# Side-chain swaps in a minibinder against S-adenosylmethionine decarboxylase

The binder covers a sheet face of bacterial S-adenosylmethionine decarboxylase proenzyme, where valines, a phenylalanine and a tryptophan lie beside histidines and acidic residues. All structures here are computed, and each verdict on binding is a prediction drawn from the modeled interface, not a measurement.

Target sequence: MNQRPLTSHHLSGIVPLQESIKKMGAAELTCLLKEAVKQSGLDVMADVAVDFAPHGASAVVVLKESHAAVHIWPEHESATIDIHVCDYMSDNLSKARLLAQALSQSLSGHSRQEHCRWNELTMQ

Starting binder, 65 residues: NPVEEFVRRLLRALESSGYDDRPEHAEHVLGHIVSLLFDRHPEYRNPELLRDVVELTREFRRRFR

Predicted starting complex, target first:
Amino acid sequence: MNQRPLTSHHLSGIVPLQESIKKMGAAELTCLLKEAVKQSGLDVMADVAVDFAPHGASAVVVLKESHAAVHIWPEHESATIDIHVCDYMSDNLSKARLLAQALSQSLSGHSRQEHCRWNELTMQ
Amino acid sequence: NPVEEFVRRLLRALESSGYDDRPEHAEHVLGHIVSLLFDRHPEYRNPELLRDVVELTREFRRRFR
Repeated sequence: MNQRPLTSHHLSGIVPLQESIKKMGAAELTCLLKEAVKQSGLDVMADVAVDFAPHGASAVVVLKESHAAVHIWPEHESATIDIHVCDYMSDNLSKARLLAQALSQSLSGHSRQEHCRWNELTMQ
Repeated sequence: NPVEEFVRRLLRALESSGYDDRPEHAEHVLGHIVSLLFDRHPEYRNPELLRDVVELTREFRRRFR
């Protein structure tokens, strides 16, 4: 029979870009994202990224029951971040919040509470 | 087209990650990311690419039921 409904959490962020990040390509962004995921106690299962002309990149990591994506908008000097985790077996929301903080710091140089805009949505 | 290549690579990454018993999650991830990319880069929106993305998503769903 079906399990009870799966709870999911979506953390969406917009952060300013520090100068060193503005011209990052797909490979560098992937490394940044994977390091932040490791710092948060999550495990990367796979990654994919793309460069856009004339500038800009997107990277996605696939996690066991989750994913995270970062999109760089150099023309707006900002990045958007999407983190989607499910509470299947453990406290993935706490890890998602740590990932949001790590990405805010690495992309912008600020904590997620400073100069960054974050929203959390829980769905069941 | 860089969006098409990205979508194909993302589908392969989802396959290798064991999303085979949760196809609705994989479809949600794909749809969400593709929508954001088209919002950011509307120059890549075209009817043929949208049809291709929809068909790739349906093929993915059939494979993982």

Initially, the binder's first helix lays Phe6 and Leu10 on a hydrophobic target patch around Val48. Its second helix crosses target His67 and Asp82, and the following loop reaches target Phe52. Swaps always refer to the binder. Each variant is built on and compared with the reference, the best design so far.

## Arg9Tyr and Ser16Gln

Arg9Tyr with Ser16Gln is predicted to bind less well, and the starting design remains the reference. Binder Arg9, in the first helix, hydrogen-bonds to the backbone of target Ala49, while Ser16 has no steady contact. The variant cannot be placed reliably, so its contacts are unknown, but losing arginine's long, flexible donor is a plausible cost.

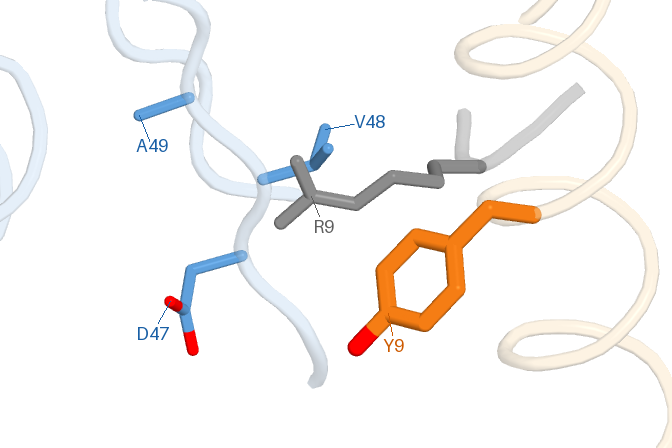
Arg9Tyr beside target Asp47, Val48 and Ala49, with the old side chain gray, the new one orange and target residues blue. The close-ups each come from a single predicted structure, whose polar contacts are dashed; the text counts only contacts that most of the models share.

## Ser17Pro, Leu36Trp, Leu37Arg and Arg40Glu

The variant carrying Ser17Pro, Leu36Trp, Leu37Arg and Arg40Glu behaves as a poorer binder in the model and is set aside. The original residues rest on target Met45, Asp82, Phe52 and Trp73, respectively. No dependable complex emerges, and any of the four could be responsible, since together they stiffen a loop, add bulk, put charge against an aromatic ring and reverse another charge.

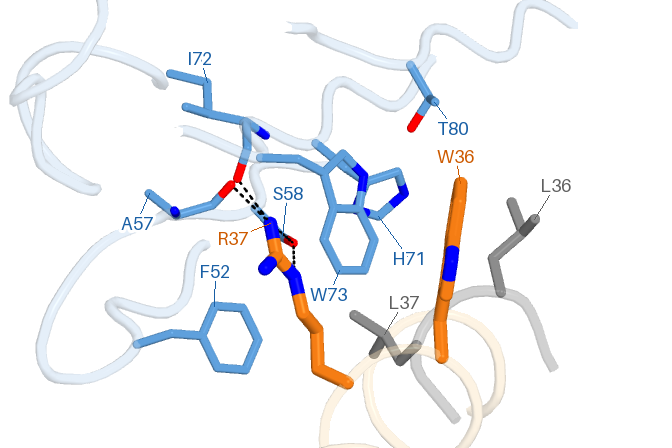
Leu36Trp and Leu37Arg near target Phe52, His71, Trp73 and Thr80.

## Val29Phe, Arg40Lys and His41Arg

Val29Phe, Arg40Lys and His41Arg together strengthen predicted binding, and the variant becomes the reference. In the second helix, Phe29 keeps valine's contact with target His67 and extends to target Val60, which binder Ile33 relinquishes. Lys40 lies on target Trp73, as arginine did.

In the loop, His41 packed against target Phe52. Arg41 retains that contact and adds three on the target: packing on Trp73, a hydrogen bond to the His55 backbone and a salt bridge with Glu75. A long cationic side chain seems suited to this aromatic and acidic corner, although the swaps share the credit.

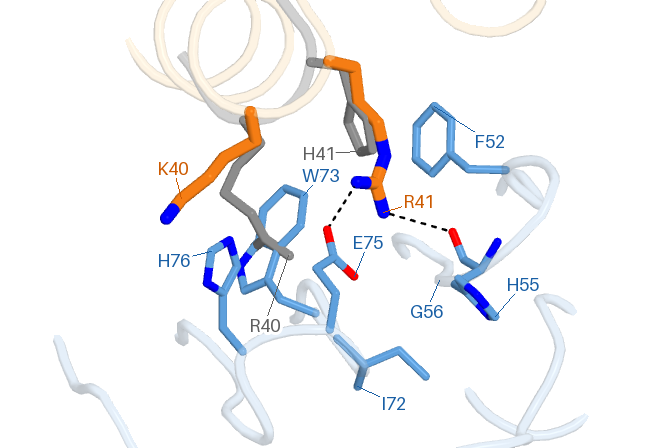
His41Arg and Arg40Lys among target Phe52, His55, Trp73 and Glu75.

## Gly18Pro, Arg22Gln and Glu43Gln

With Gly18Pro, Arg22Gln and Glu43Gln, predicted binding stays about level, and the reference stands. All three lie in loops. Pro18 meets target Lys64 where glycine had no steady partner, Gln22 trades a glancing touch on target Tyr88 for packing on target Leu6, and position 43 stays unengaged. These peripheral contacts apparently add little.

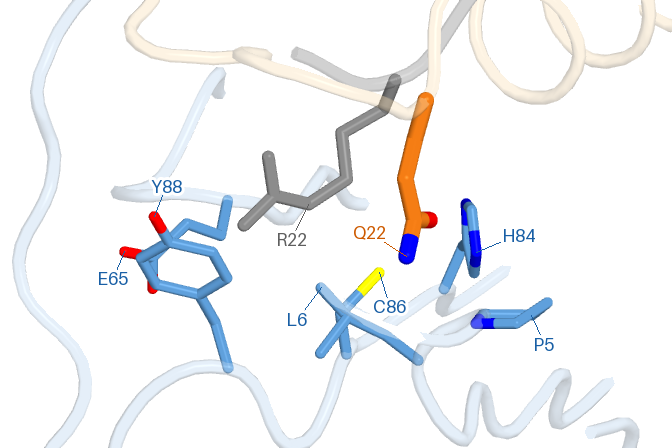
Arg22Gln near target Leu6, Glu65 and Tyr88.

## Val7Ile, Asp21Arg, Leu30Val and His32Arg

Relative to the reference, Val7Ile, Asp21Arg, Leu30Val and His32Arg tighten the modeled association, and all four are carried forward. Loop residue Asp21 had no steady partner, whereas Arg21 packs against and hydrogen-bonds to target Tyr88. In the second helix, Arg32 turns histidine's hydrogen bond with target Asp82 into a salt bridge, matching the carboxylate with a full positive charge.

Positions 7 and 30 have no steady target contact before or after, so the arginines are the likelier contributors. Binder Phe29, Ile33 and Lys40 also gain target Ala69, His71 and His76, respectively.

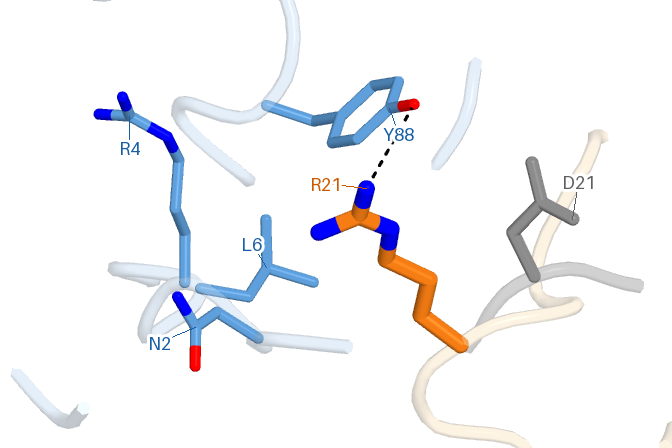
Asp21Arg near target Arg4, Leu6 and Tyr88.

## Phe29Tyr and Tyr44His

For Phe29Tyr with Tyr44His, the prediction is much poorer binding, and neither is kept. Binder Phe29 sits against target Val60, His67 and Ala69, where an added hydroxyl might be buried without a partner. Loop residue Tyr44 packs on target Phe52 and hydrogen-bonds to the target Ala53 backbone, which the shorter histidine may not reach. With no reliable placement, both explanations remain conjecture.

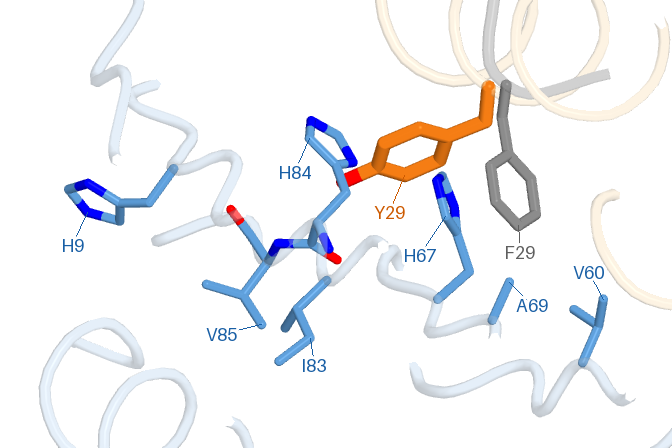
Phe29Tyr, laid onto the earlier design's pose, near target Val60, His67 and Ala69.

## Arg9Tyr, Arg21Lys and Ile33Thr

Arg9Tyr, Arg21Lys and Ile33Thr register a drop in computed affinity, leaving the reference in place. Tyr9 still packs on target Val48 but lacks arginine's hydrogen bond to the target Ala49 backbone. Lys21 leaves target Tyr88 for target Glu65, and the smaller, more polar Thr33 only grazes target His71, on which isoleucine packed. Arg9Tyr has now accompanied two declines, though never alone.

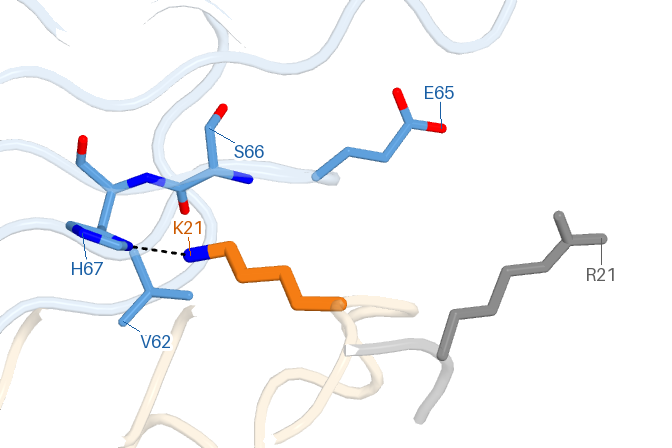
Arg21Lys, with the old binder laid onto the new pose, near target Glu65, Ser66 and His67.

## Pro2Val, Arg21Pro, Lys40Ala and Tyr44Met

Pro2Val, Arg21Pro, Lys40Ala and Tyr44Met yield a binder predicted to be far weaker, with no trustworthy complex, and are dropped. Binder Pro2 only brushed target Val50. The other swaps remove the groups that served the target: arginine's donor for Tyr88, lysine's long chain over Trp73 and His76, and tyrosine's ring and hydroxyl at Phe52 and Ala53. Their costs cannot be separated.

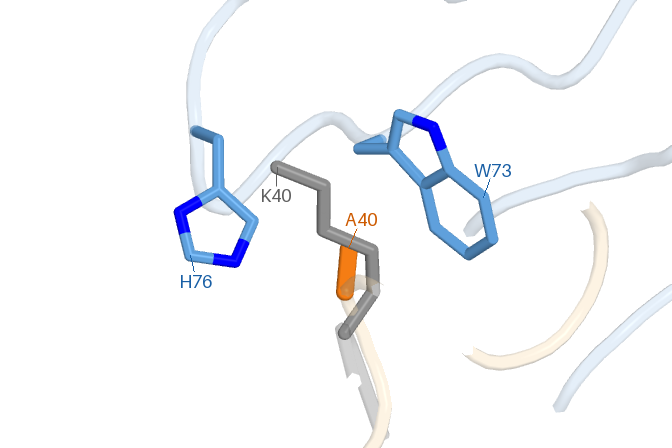
Lys40Ala beside target Trp73 and His76.

## Phe6Met, Tyr19Lys and Phe29Gln

Phe6Met, Tyr19Lys and Phe29Gln sharply weaken predicted binding and are not retained. Binder Phe6 covers target Val48, Ala49, Val50 and Val60, and Phe29 meets that same Val60. Loop residue Tyr19 packs along target Glu65 to His67, hydrogen-bonding to His67 and the Ser66 backbone. The variant's position is uncertain, but replacing three broad rings with flexible chains, two of them polar, probably removes much of the fit.

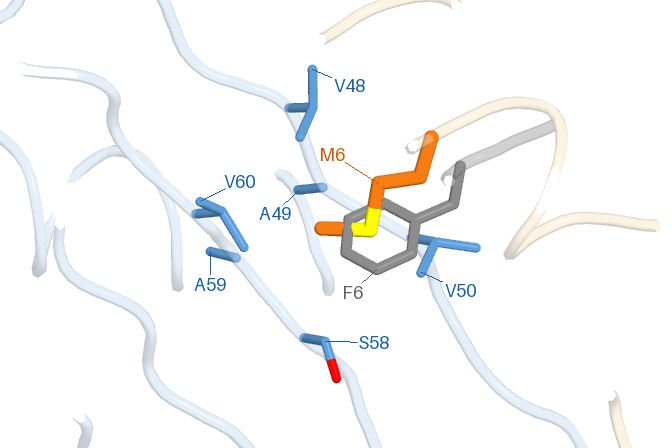
Phe6Met over target Val48, Ala49, Val50 and Val60.

## Leu10Met, Arg22His and Tyr44Ser

With Leu10Met, Arg22His and Tyr44Ser, expected binding falls steeply, and the reference is unchanged. Binder Leu10 rests on target Val60, whereas Arg22 hardly reaches target Leu6. The model finds no settled arrangement. Methionine may fit the valine less snugly, and serine is probably too short to replace tyrosine against target Phe52. Each replacement of Tyr44 so far has accompanied a large decline.

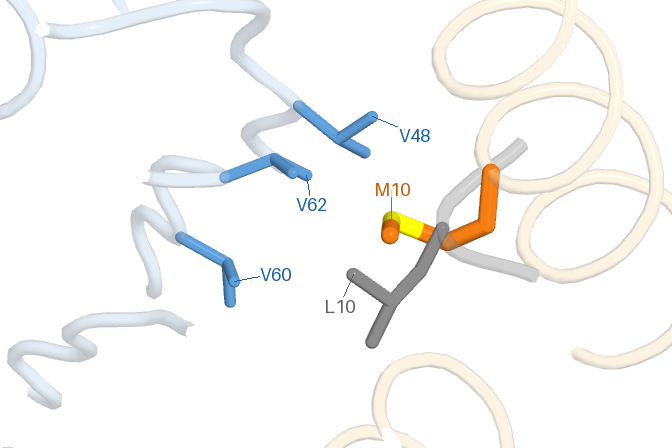
Leu10Met near target Val48, Val60 and Val62.

## His25Glu, Lys40Gly and Asp52Glu

Relative to the reference, His25Glu, Lys40Gly and Asp52Glu leave the modeled association essentially unaltered and are not adopted. Glu25 merely skims target His84, on which histidine packed. Gly40 gives up packing on target Trp73 and His76, and binder position 52, in the third helix, has no steady contact either way.

New contacts may compensate, including a salt bridge from binder Arg22 to target Glu65. Even so, Lys40 appears dispensable here, which cautions against blaming Lys40Ala for the earlier decline.

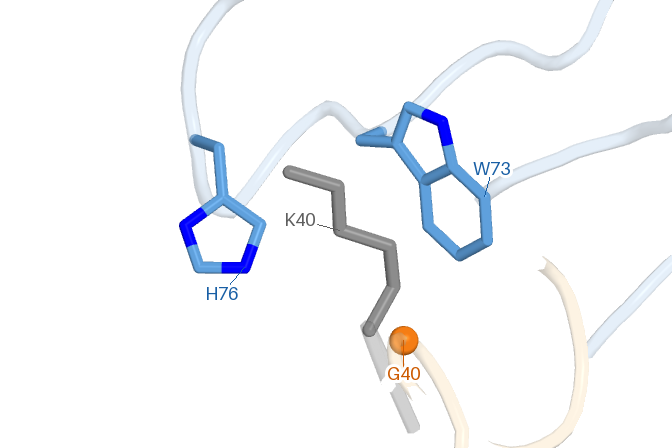
Lys40Gly beside target Trp73 and His76.

## Glu4Val and Glu27Leu

The verdict on Glu4Val with Glu27Leu is improved predicted binding, making this the new reference. Neither position, in the first and second helices respectively, touches the target steadily before or after, so contacts do not explain the gain. Removing two negative charges could matter indirectly, but that is speculation.

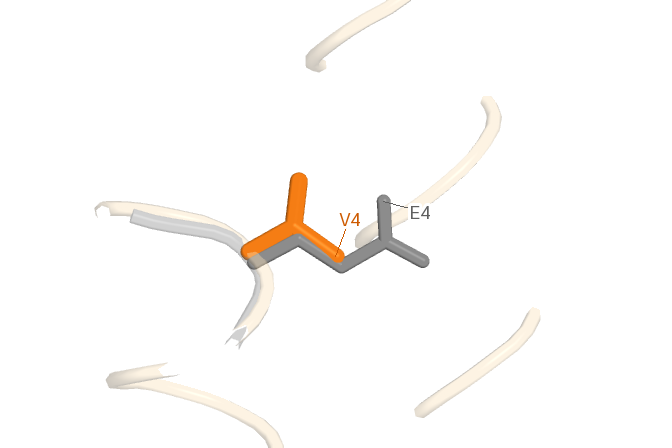
Glu4Val, with no target residue close enough to be drawn.

## Phe6Leu and Arg32Asn

Phe6Leu with Arg32Asn lowers computed affinity, and the reference holds. Leu6 keeps target Val48, Ala49 and Val50 but falls short of Val60. The short, neutral Asn32 loses arginine's salt bridge with target Asp82 and its packing on target His10, finding no steady replacement. Either loss could account for the result.

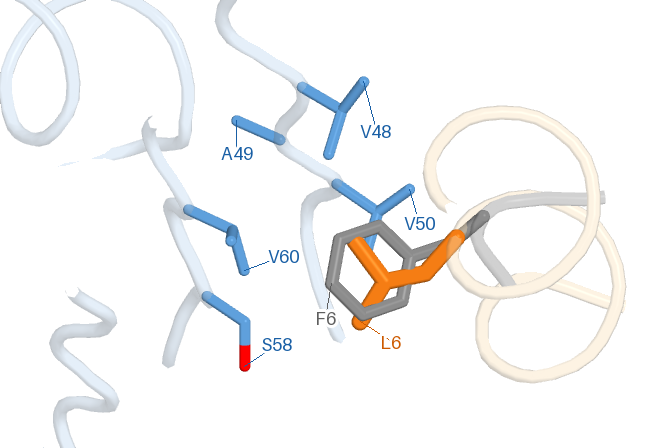
Phe6Leu over target Val48, Ala49, Val50 and Val60.

## Phe6Leu and Ala13Val

The variant with Phe6Leu and Ala13Val is modeled as a weaker binder and is set aside. Further along the first helix, Val13 packs on target Ala46, Val48 and Val62, which alanine only brushed, yet Leu6 again misses target Val60. Two declines sharing this loss suggest that phenylalanine's reach matters, although Phe6Leu is never tested alone.

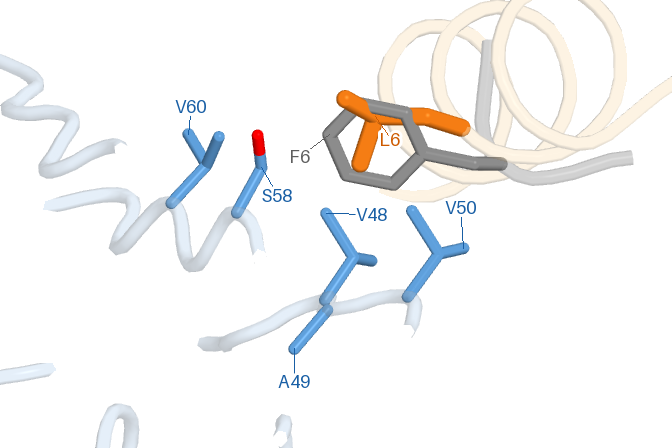
Phe6Leu near target Val48, Val50, Ser58 and Val60.

## Gly18Pro, Glu24Arg and His28Gly

Gly18Pro, Glu24Arg and His28Gly enhance predicted binding and are carried into the reference. Pro18 lightly touches target Lys64, where glycine skimmed target Glu65, and positions 24 and 28 of the second helix have no steady contact in either form.

The loop's contacts shift, however. Binder Asp20 gains a hydrogen bond to target His67 as Tyr19 loses its own and packs on target Cys86. Proline may favor this arrangement, but it also appeared in a neutral variant, so it cannot be credited alone.

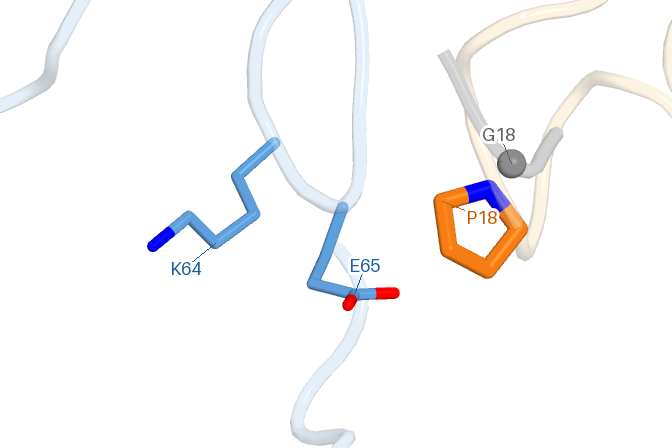
Gly18Pro beside target Lys64 and Glu65.

## Leu10Phe, Ser17Asp, Leu36Ile and Lys40Leu

With Leu10Phe, Ser17Asp, Leu36Ile and Lys40Leu, predicted binding goes down markedly, and none is kept. No credible placement results. Phenylalanine could crowd target Val60, and aspartate brings charge to where serine grazed target Val62 and Leu63. Isoleucine alters the shape presented to target Thr80, while leucine replaces the lysine lying on target Trp73 and His76. Given the earlier tolerance of Gly40, losing lysine is a less persuasive explanation.

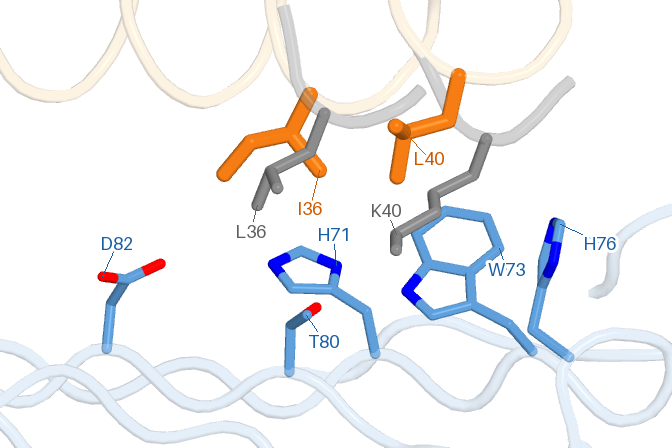
Lys40Leu and Leu36Ile, laid onto the earlier design's pose, near target Trp73, His76 and Thr80.

## Ser17Tyr, Phe29Met and Arg41Asn

Against the reference, Ser17Tyr, Phe29Met and Arg41Asn greatly loosen the modeled association and are discarded. The complex is unresolved, but asparagine lacks the charge and length with which binder Arg41 links target His55, Trp73 and Glu75. Methionine also removes the ring over target Val60 and His67, and tyrosine may be too bulky near target Val62.

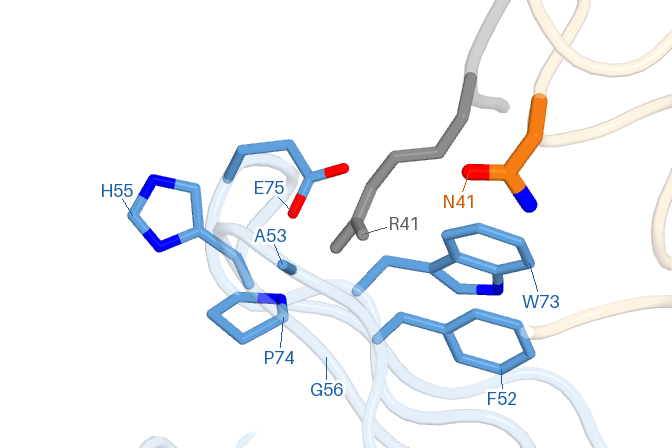
Arg41Asn among target His55, Trp73 and Glu75.

## Arg9Met, Leu10Ser and Phe29Leu

For Arg9Met, Leu10Ser and Phe29Leu, the forecast is far poorer binding, with no reliable complex, so the reference remains. Methionine cannot donate arginine's hydrogen bond to target Ala49. Serine and leucine shrink two binder side chains that converge on target Val60, plausibly leaving it poorly covered.

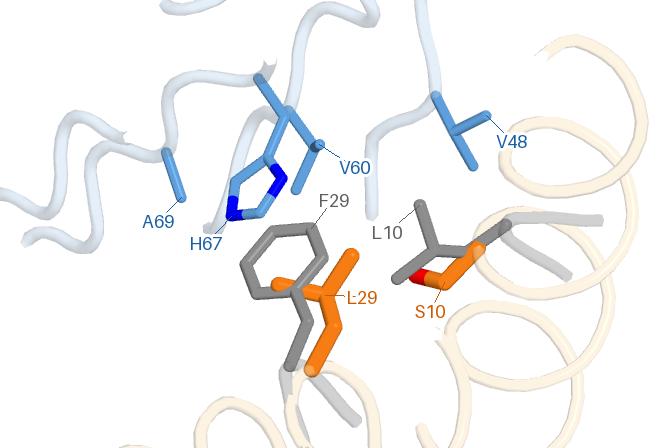
Phe29Leu and Leu10Ser, laid onto the earlier design's pose, near target Val48, Val60, His67 and Ala69.

## What the predictions favor

The best design is the reference established by Gly18Pro, Glu24Arg and His28Gly. It also carries Glu4Val, Val7Ile, Asp21Arg, Glu27Leu, Val29Phe, Leu30Val, His32Arg, Arg40Lys and His41Arg. It is predicted to bind far better than the start, and its interface is modeled with confidence.

Final binder: NPVVEFIRRLLRALESSPYDRRPRHALGFVGRIVSLLFDKRPEYRNPELLRDVVELTREFRRRFR

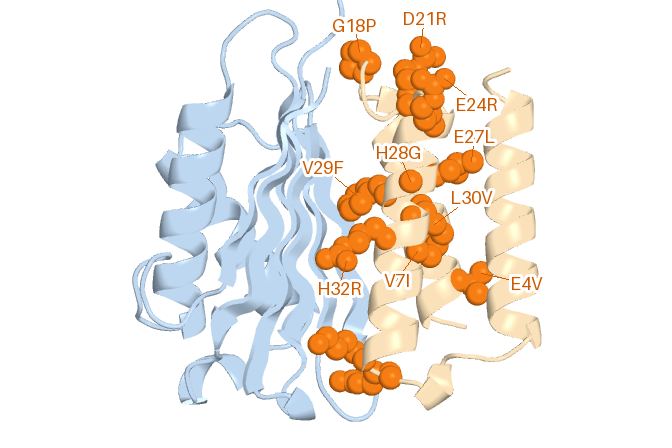
The final complex, with the target pale blue, the binder pale orange and side chains that differ from the start as orange spheres.

The predictions favor a hydrophobic center, with binder Phe6, Leu10 and Phe29 converging on target Val60. Alongside it, binder Ile33, Leu36 and Leu37 cover target His71, Thr80 and Phe52, respectively, and Tyr44 adds an aromatic ring against that phenylalanine.

Around this center, the models favor arginines with specific partners: binder Arg9 at the target Ala49 backbone, Arg32 at target Asp82, and Arg41 at target His55, Trp73 and Glu75. Binder Asp20 supplies a hydrogen bond to target His67, while positions 25 and 40 appear more forgiving.

The changes to avoid, judging from variants that always combine swaps, are shrinking or adding polarity to binder Phe6, Phe29 or Tyr44, reshaping Leu10, replacing Ser17 with proline or a bulky or charged residue, and removing those three arginines.